# Minibinder substitutions against the serine-protein kinase RsbW

The starting design was a 71-residue minibinder that sat with its fourth strand paired to a target strand and its helix lying against a target helix. The target was the serine-protein kinase RsbW from an unclassified Syntrophorhabdus, possibly just one domain of it.

Target sequence: MPGPAQSPKTITFLVDSKLKNVSLAGVAVRGICSYLSLSDVDEYYLELCVVEAVNNAIRHAYDNEEGHVVEVDITYSSEEIVLDISDRGKPMSLYNPALPDYDPADLKALPEHGLGLYIINTVMDQVTYTSEDNRNTLRMKKKLYRS

Starting design: EERVVSKIDEDTGKEIEIILRYVDNVVVVYARLVATGVIETLFTIIIQKDDDSKELAELLFDDLLEYVENN

The two are predicted to dock like this:
Amino acid sequence: MPGPAQSPKTITFLVDSKLKNVSLAGVAVRGICSYLSLSDVDEYYLELCVVEAVNNAIRHAYDNEEGHVVEVDITYSSEEIVLDISDRGKPMSLYNPALPDYDPADLKALPEHGLGLYIINTVMDQVTYTSEDNRNTLRMKKKLYRS
Amino acid sequence: EERVVSKIDEDTGKEIEIILRYVDNVVVVYARLVATGVIETLFTIIIQKDDDSKELAELLFDDLLEYVENN
């Protein structure tokens, strides 16, 4: 049976850094998930995570400045989907996805950005963040359980 | 080959274009805002060409068009 070892396929979104355009990214993600015949639950969480990650880049990396680009790269195979959200803005100086139960300083730093990252880390099977050469990438991986 | 559809927002008079274009190794679906000599690209989707890329690109084109028509 060939096919299982086939090369991953990649779809790239380029989203202008206007918060209103995040809805367009959501529409595209839902369309891709439906095309791939993913479950409604997987579609919901993948869309939510992409929207939260793009919002995080616009708000944190670009300080809500328009005219910048957020890149979303979706690489998928029969076994997993990988979502890379990249920006060229201000990197997160300390990436901490865990939500401390009692630390008010972290809560003050987290309300807009940390909750989105918390959700992403809760939903995705693996999340990593890299920042190098003026490019920041949040990578989210989710295993696909095909019927 | 390309497919272009435009819609005018009755409230603002701004034109939104949804464009599907085939180029060498990719299919591109994008939306741009056209207003009084100004063109602003809102969103771009780039799909690597393969056996399924045309079907996916047409689906995304139609979804974006529907979204624009309702918003």

Binder Thr44 and Ile46 made backbone hydrogen bonds with target Leu14 and Thr12, while binder Phe43 nestled between the target's strand and helix. On the binder helix, Leu56, Leu59, Leu60 and Tyr67 covered a mostly nonpolar target surface running from Ser23 to Tyr35. Binder Asp50 and Asp52 formed salt bridges with target Lys9, and binder Glu40 formed one with target Lys18.

All structures and binding outcomes here were computed, not measured at the bench. Each design was made from the current lead, initially the starting design, and compared with it. Substituted positions always belong to the binder.

## Phe43 to Trp, Glu55 to Ser and Leu56 to Met

The modelled interaction got weaker with these three substitutions, and they were dropped. Trp43 kept target Leu24, Ala25 and Ala28 but lost the contacts phenylalanine had made with target Phe13 and Val15, perhaps because the larger ring could not settle as deeply. Ser55 gave up target Tyr35, while Met56 kept leucine's contacts and added target Tyr76. Binder Glu40 also lost its salt bridge. No single substitution could be blamed.

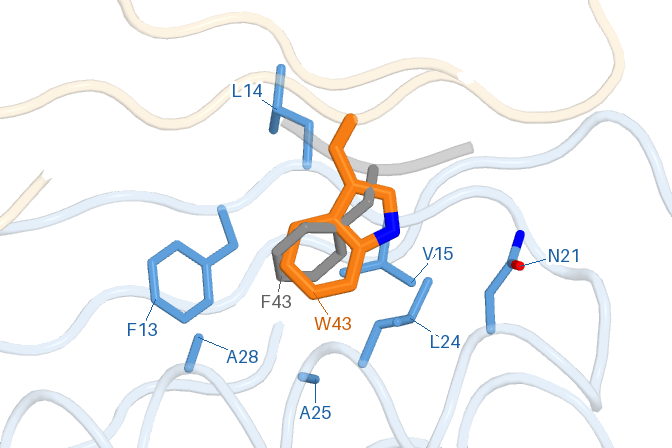
Phe43 to Trp, with the old side chain in gray, the new one in orange and target residues including Phe13, Val15, Leu24 and Ala28 in blue. Here and below, any dashes link polar atoms that lie close in one sampled model; only those that persist from model to model count as bonds in the text.

## Glu40 to Asp and Leu64 to Ile

Predicted affinity was about the same for this pair, so the current lead stayed. The shorter Asp40 kept the salt bridge to target Lys18 and no longer crowded the like-charged target Asp16. In the helix, Ile64 only grazed target Leu24 and Val27, as leucine had. Both substitutions preserved the chemistry of their positions.

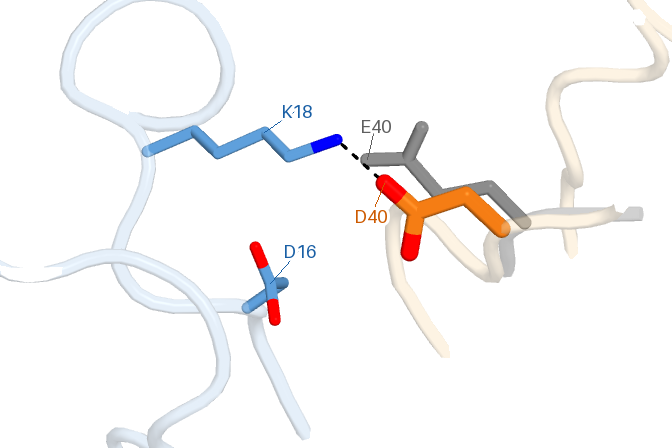
Glu40 to Asp, with target Asp16 and Lys18.

## Asp52 to Glu

By the model, glutamate at this helix position left the design about as likely to bind, and it was not kept. Glu52 retained both the salt bridge to target Lys9 and the backbone hydrogen bond to target Tyr35, suggesting that either length of acid could serve.

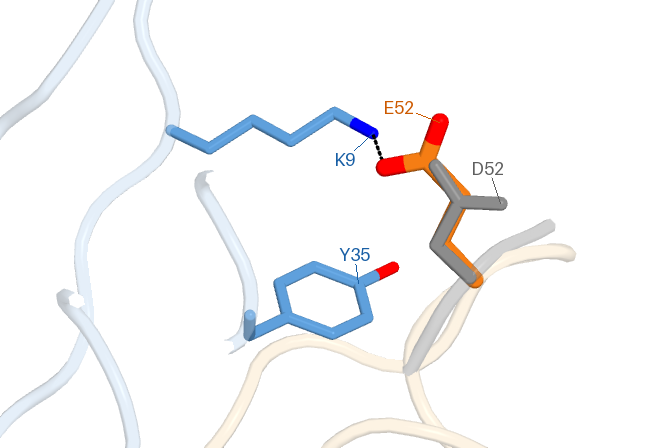
Asp52 to Glu, with target Lys9 and Tyr35.

## Phe43 to Val and Thr44 to Leu

These neighbouring strand substitutions were expected to reduce affinity and were discarded. Val43 reached only target Leu24, losing Phe13, Val15, Ala25 and Ala28. Leu44 kept threonine's backbone bond and packing with target Leu14, and binder Leu42 gained contacts with target Asn21 and Leu24. An underfilled pocket at position 43 was the likelier cause, although valine was not tested alone.

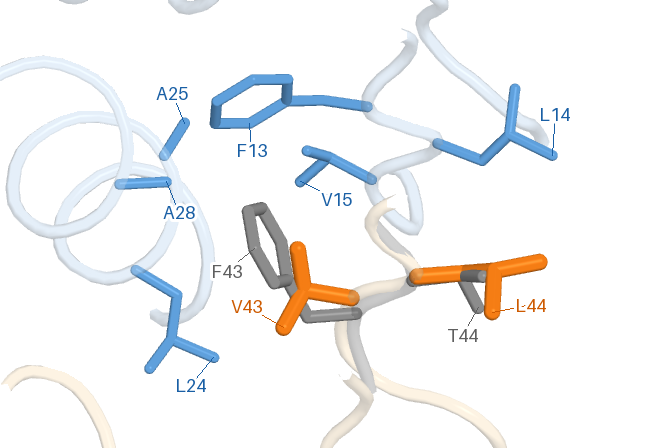
Phe43 to Val and Thr44 to Leu, with target residues including Phe13, Leu14, Val15 and Leu24.

## Asp50 to Asn

Neutralising this loop residue made little difference to predicted affinity, and the current lead stood. Asn50 still rested against target Lys9 but could not form a salt bridge. That bridge appeared dispensable, possibly because binder Asp52 still paired with the same lysine.

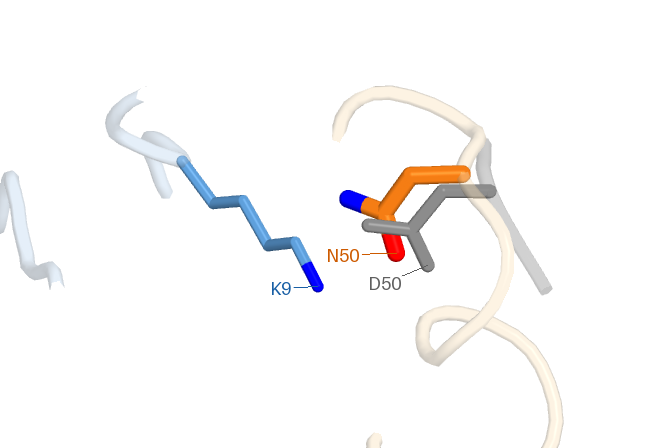
Asp50 to Asn, with target Lys9.

## Thr41 to Asp

With Asp41 the modelled interaction got stronger, and this design became the current lead. Like threonine, the aspartate had only marginal contact with target Asp16. The gains lay elsewhere: binder Leu42 made a backbone hydrogen bond with target Asp16 and packed against target Asn21, while binder Leu64 settled onto target Leu24. The substitution may have adjusted the end of the fourth strand so that pairing extended further.

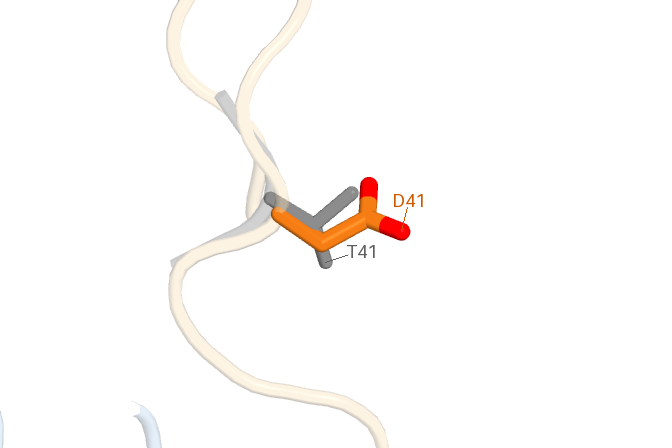
Thr41 to Asp, with no target residue near enough to be drawn.

## Glu40 to Thr and Leu56 to Trp

This design was far less likely to bind, by the model, and was set aside. It had no reliable pose from which to read new contacts. Threonine removed the charge that had paired with target Lys18, and tryptophan put a bulky ring where leucine had fitted against target Ile11 and Tyr35. Crowding was plausible, but the two effects could not be separated.

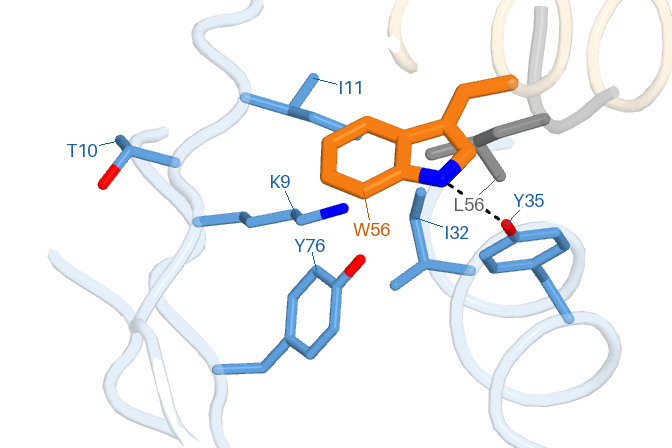
Leu56 to Trp, with target residues including Ile11, Ile32 and Tyr35.

## Glu17 to Gln and Lys54 to Ser

Predicted affinity was higher with this pair, and both were carried forward. Neither position 17, in the second strand, nor position 54, in the helix, held a lasting contact with the target before or after. Binder Tyr67 gained a hydrogen bond to target Ser23, but that bond had also appeared in the Asp52 to Glu design without benefit. The contacts therefore left the gain unexplained.

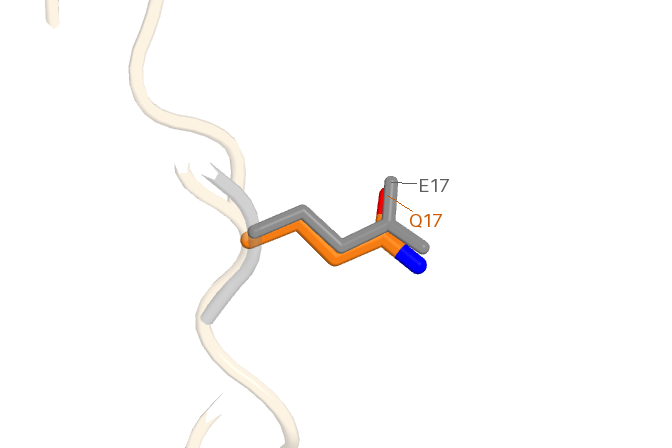
Glu17 to Gln, with no target residue within drawing range.

## Leu42 to His, Glu55 to Phe and Leu56 to Phe

Together these substitutions were expected to reduce affinity sharply, and none was kept. The design could not be placed on the target with confidence. Leu42 had paired with target Asp16 and touched Asn21, Glu55 had leaned on target Tyr35, and Leu56 had met target Ile11 and Tyr35. Adjacent phenylalanines may have crowded the helix face, or histidine may have disturbed the strand pairing.

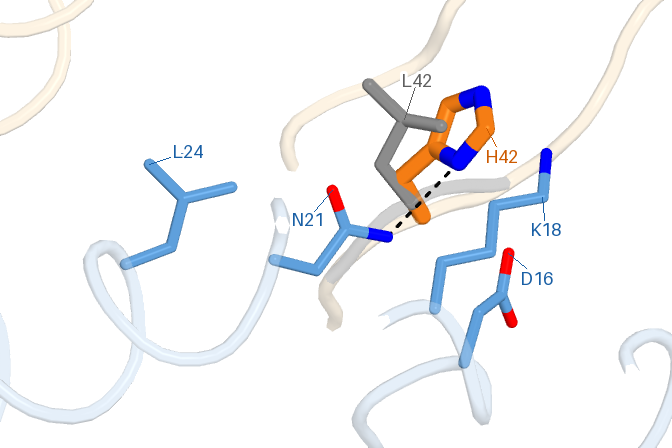
Leu42 to His, with target Asp16, Lys18, Asn21 and Leu24.

## Phe43 to Leu and Ile47 to Tyr

The modelled interaction was essentially unchanged, so the current lead remained. Leu43 lost target Ala25 and Ala28 but held Phe13, Val15 and Leu24, while Tyr47 lay against target Ile11 more fully than isoleucine had. Binder Leu42 gained a contact, and Leu60, Leu64 and Tyr67 lost some. Unlike tryptophan and valine, leucine at 43 still reached the target strand, which may explain its tolerance, though Tyr47 could have compensated.

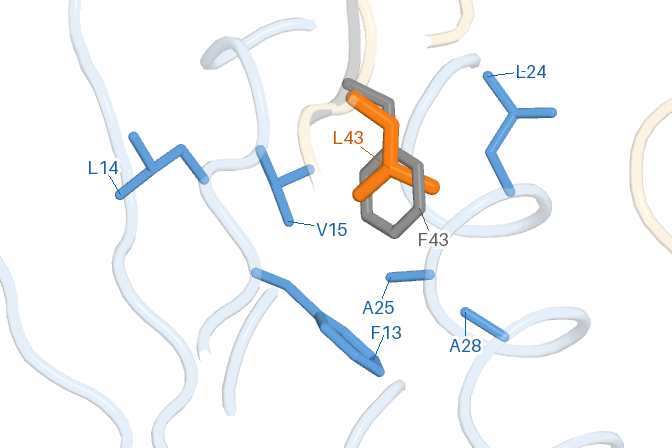
Phe43 to Leu, with target residues including Phe13, Val15, Leu24 and Ala28.

## Ile47 to Leu, Glu55 to Ile and Leu60 to Lys

Predicted affinity was much lower for this combination, which was dropped. No dependable pose emerged. Ile47 had only brushed target Ile11 and Glu55 had touched target Tyr35, whereas Leu60 had covered target Ala28, Gly31 and Ile32. Placing a charge on that nonpolar patch was the most obvious liability, but lysine was not tried by itself.

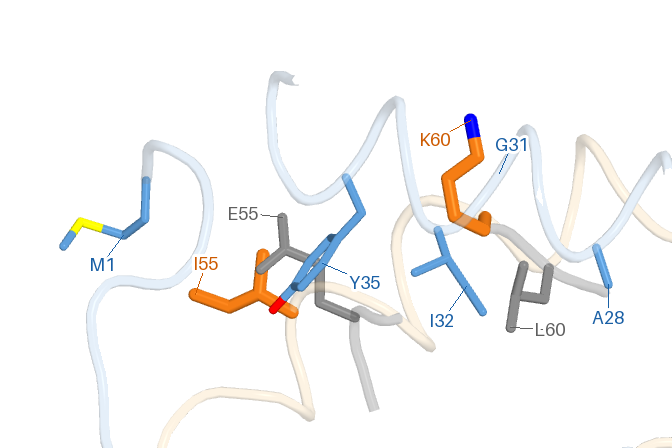
Leu60 to Lys and Glu55 to Ile, laid onto the earlier design's pose, with target residues including Ala28, Gly31, Ile32 and Tyr35.

## Glu40 to Lys

Reversing this charge was expected to enhance affinity greatly, and the design became the current lead. Glu40 had paired with target Lys18 at the price of lying near target Asp16. Lys40 instead formed salt bridges with target Asp16 and Glu66, although binder Leu59 lost touch with target Gly31. Since Asp40 had relieved the repulsion without benefit, the gain probably came from actively pairing with the target's acids.

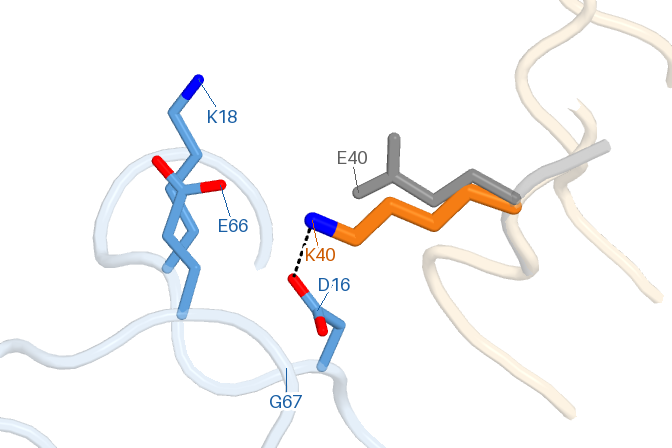
Glu40 to Lys, with target Asp16, Lys18, Glu66 and Gly67.

## Glu1 to Gln, Tyr22 to His and Ala31 to Val

The model found this design more likely to bind, and all three substitutions entered the current lead. Positions 1 and 22 stayed clear of any stable target contact. In the third strand, Val31 packed against target Leu24, which alanine had scarcely reached. The added nonpolar contact was a reasonable explanation, but no design isolated it.

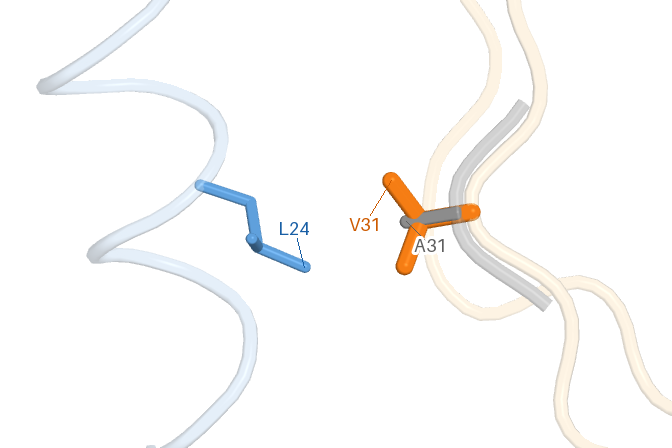
Ala31 to Val, with target Leu24.

## Thr44 to Val

Predicted affinity held level with Val44, and it was not adopted. Valine has nearly the shape of threonine, and it kept the backbone hydrogen bond and side-chain contact with target Leu14. The threonine hydroxyl seemed to contribute little.

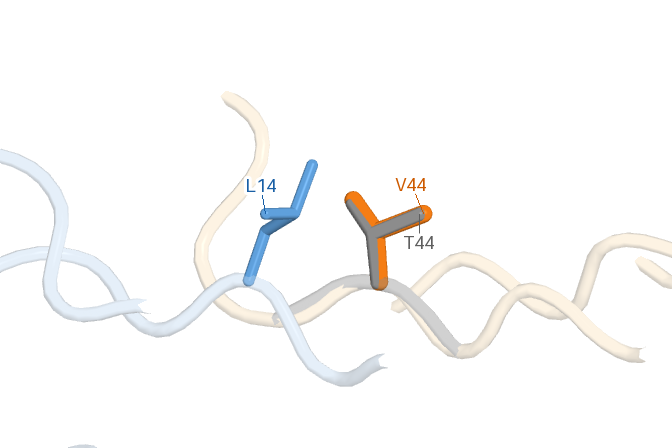
Thr44 to Val, with target Leu14.

## Leu42 to Val, Phe43 to Trp and Gln48 to Thr

The modelled interaction got far weaker, and these fourth-strand substitutions were discarded. The pose was too uncertain to interpret. Leu42 had engaged target Asp16 and Asn21, Phe43 had filled the pocket between target Phe13 and Leu24, and Gln48 had just skimmed target Thr10. Tryptophan at 43 had now featured in two designs with lower predicted affinity, consistent with a size limit, though it had company both times.

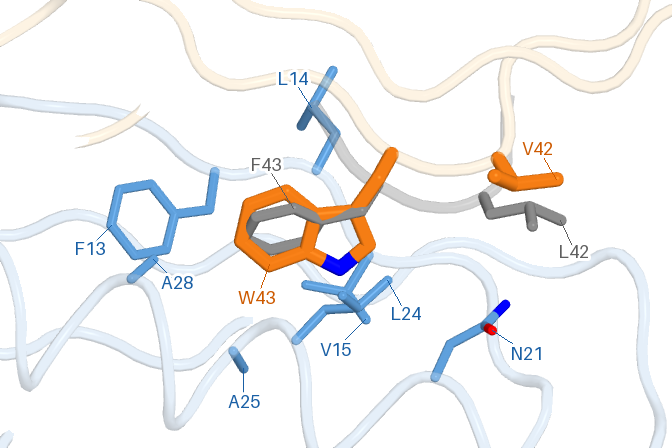
Phe43 to Trp and Leu42 to Val, with target residues including Phe13, Val15, Asn21 and Leu24.

## Leu60 to Phe

The design with Phe60 was neither more nor less likely to bind, by the model, and leucine was retained. The ring kept target Ala28 and Ile32 and exchanged Gly31 for Ile11. This patch apparently accepted a larger side chain provided it was nonpolar.

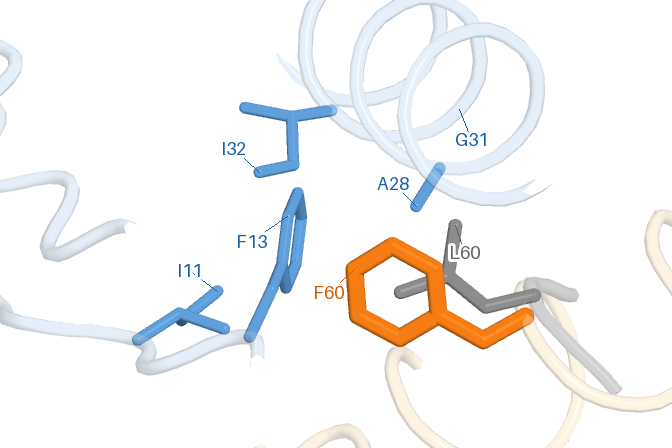
Leu60 to Phe, with target Ile11, Phe13, Ala28, Gly31 and Ile32.

## Leu64 to Asn

This single substitution lowered predicted affinity steeply and was not kept. Leucine had by now been packing against target Leu24 and Val27, whereas asparagine made no consistent target contact. Binder Lys40 also lost both salt bridges, and binder Phe43 lost target Ala28. A polar amide probably suited this greasy surface poorly and unsettled the wider interface. The earlier tolerance of isoleucine here fitted that reading.

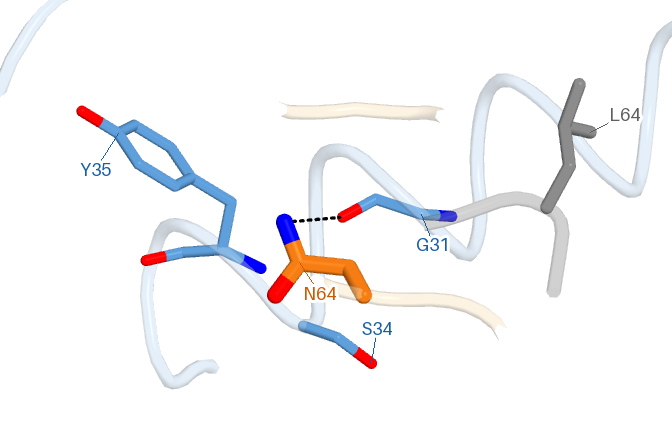
Leu64 to Asn, with the old binder laid onto the new pose and target Gly31, Ser34 and Tyr35 drawn.

## The final design and the target's preferences

The best design overall was the one made by Glu1 to Gln, Tyr22 to His and Ala31 to Val, which had inherited Thr41 to Asp, Glu17 to Gln, Lys54 to Ser and Glu40 to Lys. Its predicted affinity was far higher than the starting design's, and its interface was modelled with confidence.

Final design: QERVVSKIDEDTGKEIQIILRHVDNVVVVYVRLVATGVIKDLFTIIIQKDDDSSELAELLFDDLLEYVENN

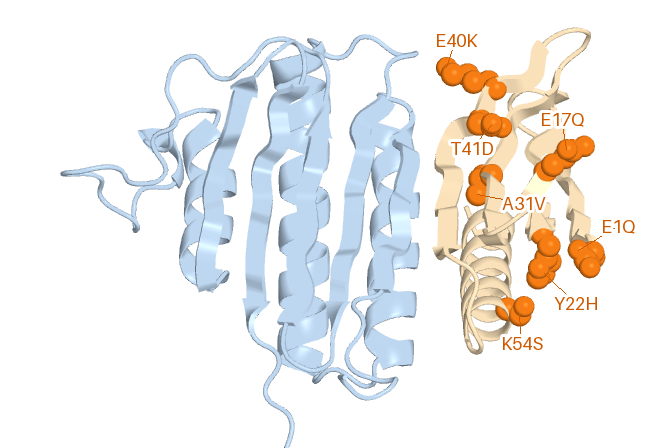
The whole final complex, with the target in pale blue, the binder in pale orange and side chains that differ from the start as orange spheres.

The predictions favored a binder strand that paired through the backbones of positions 42, 44 and 46 with target Asp16, Leu14 and Thr12. At the start of that strand they favored Asp41 and, most strongly, a positive side chain at 40 to meet target Asp16 and Glu66.

Across the nonpolar face, they favored phenylalanine or possibly leucine at binder position 43, leucine at 56, leucine or phenylalanine at 60, and an aliphatic side chain at 64. Binder Val31 and Tyr67 completed the cover around target Leu24. Near target Lys9, either acid served at binder position 52, and the charge at 50 was optional.

The clearest thing to avoid, by the predictions, was a polar residue such as asparagine at binder position 64. Lysine at 60, aromatic rings at 56, tryptophan or valine at 43 and replacements for Leu42 also accompanied lower predicted affinity, but only in combination with other substitutions.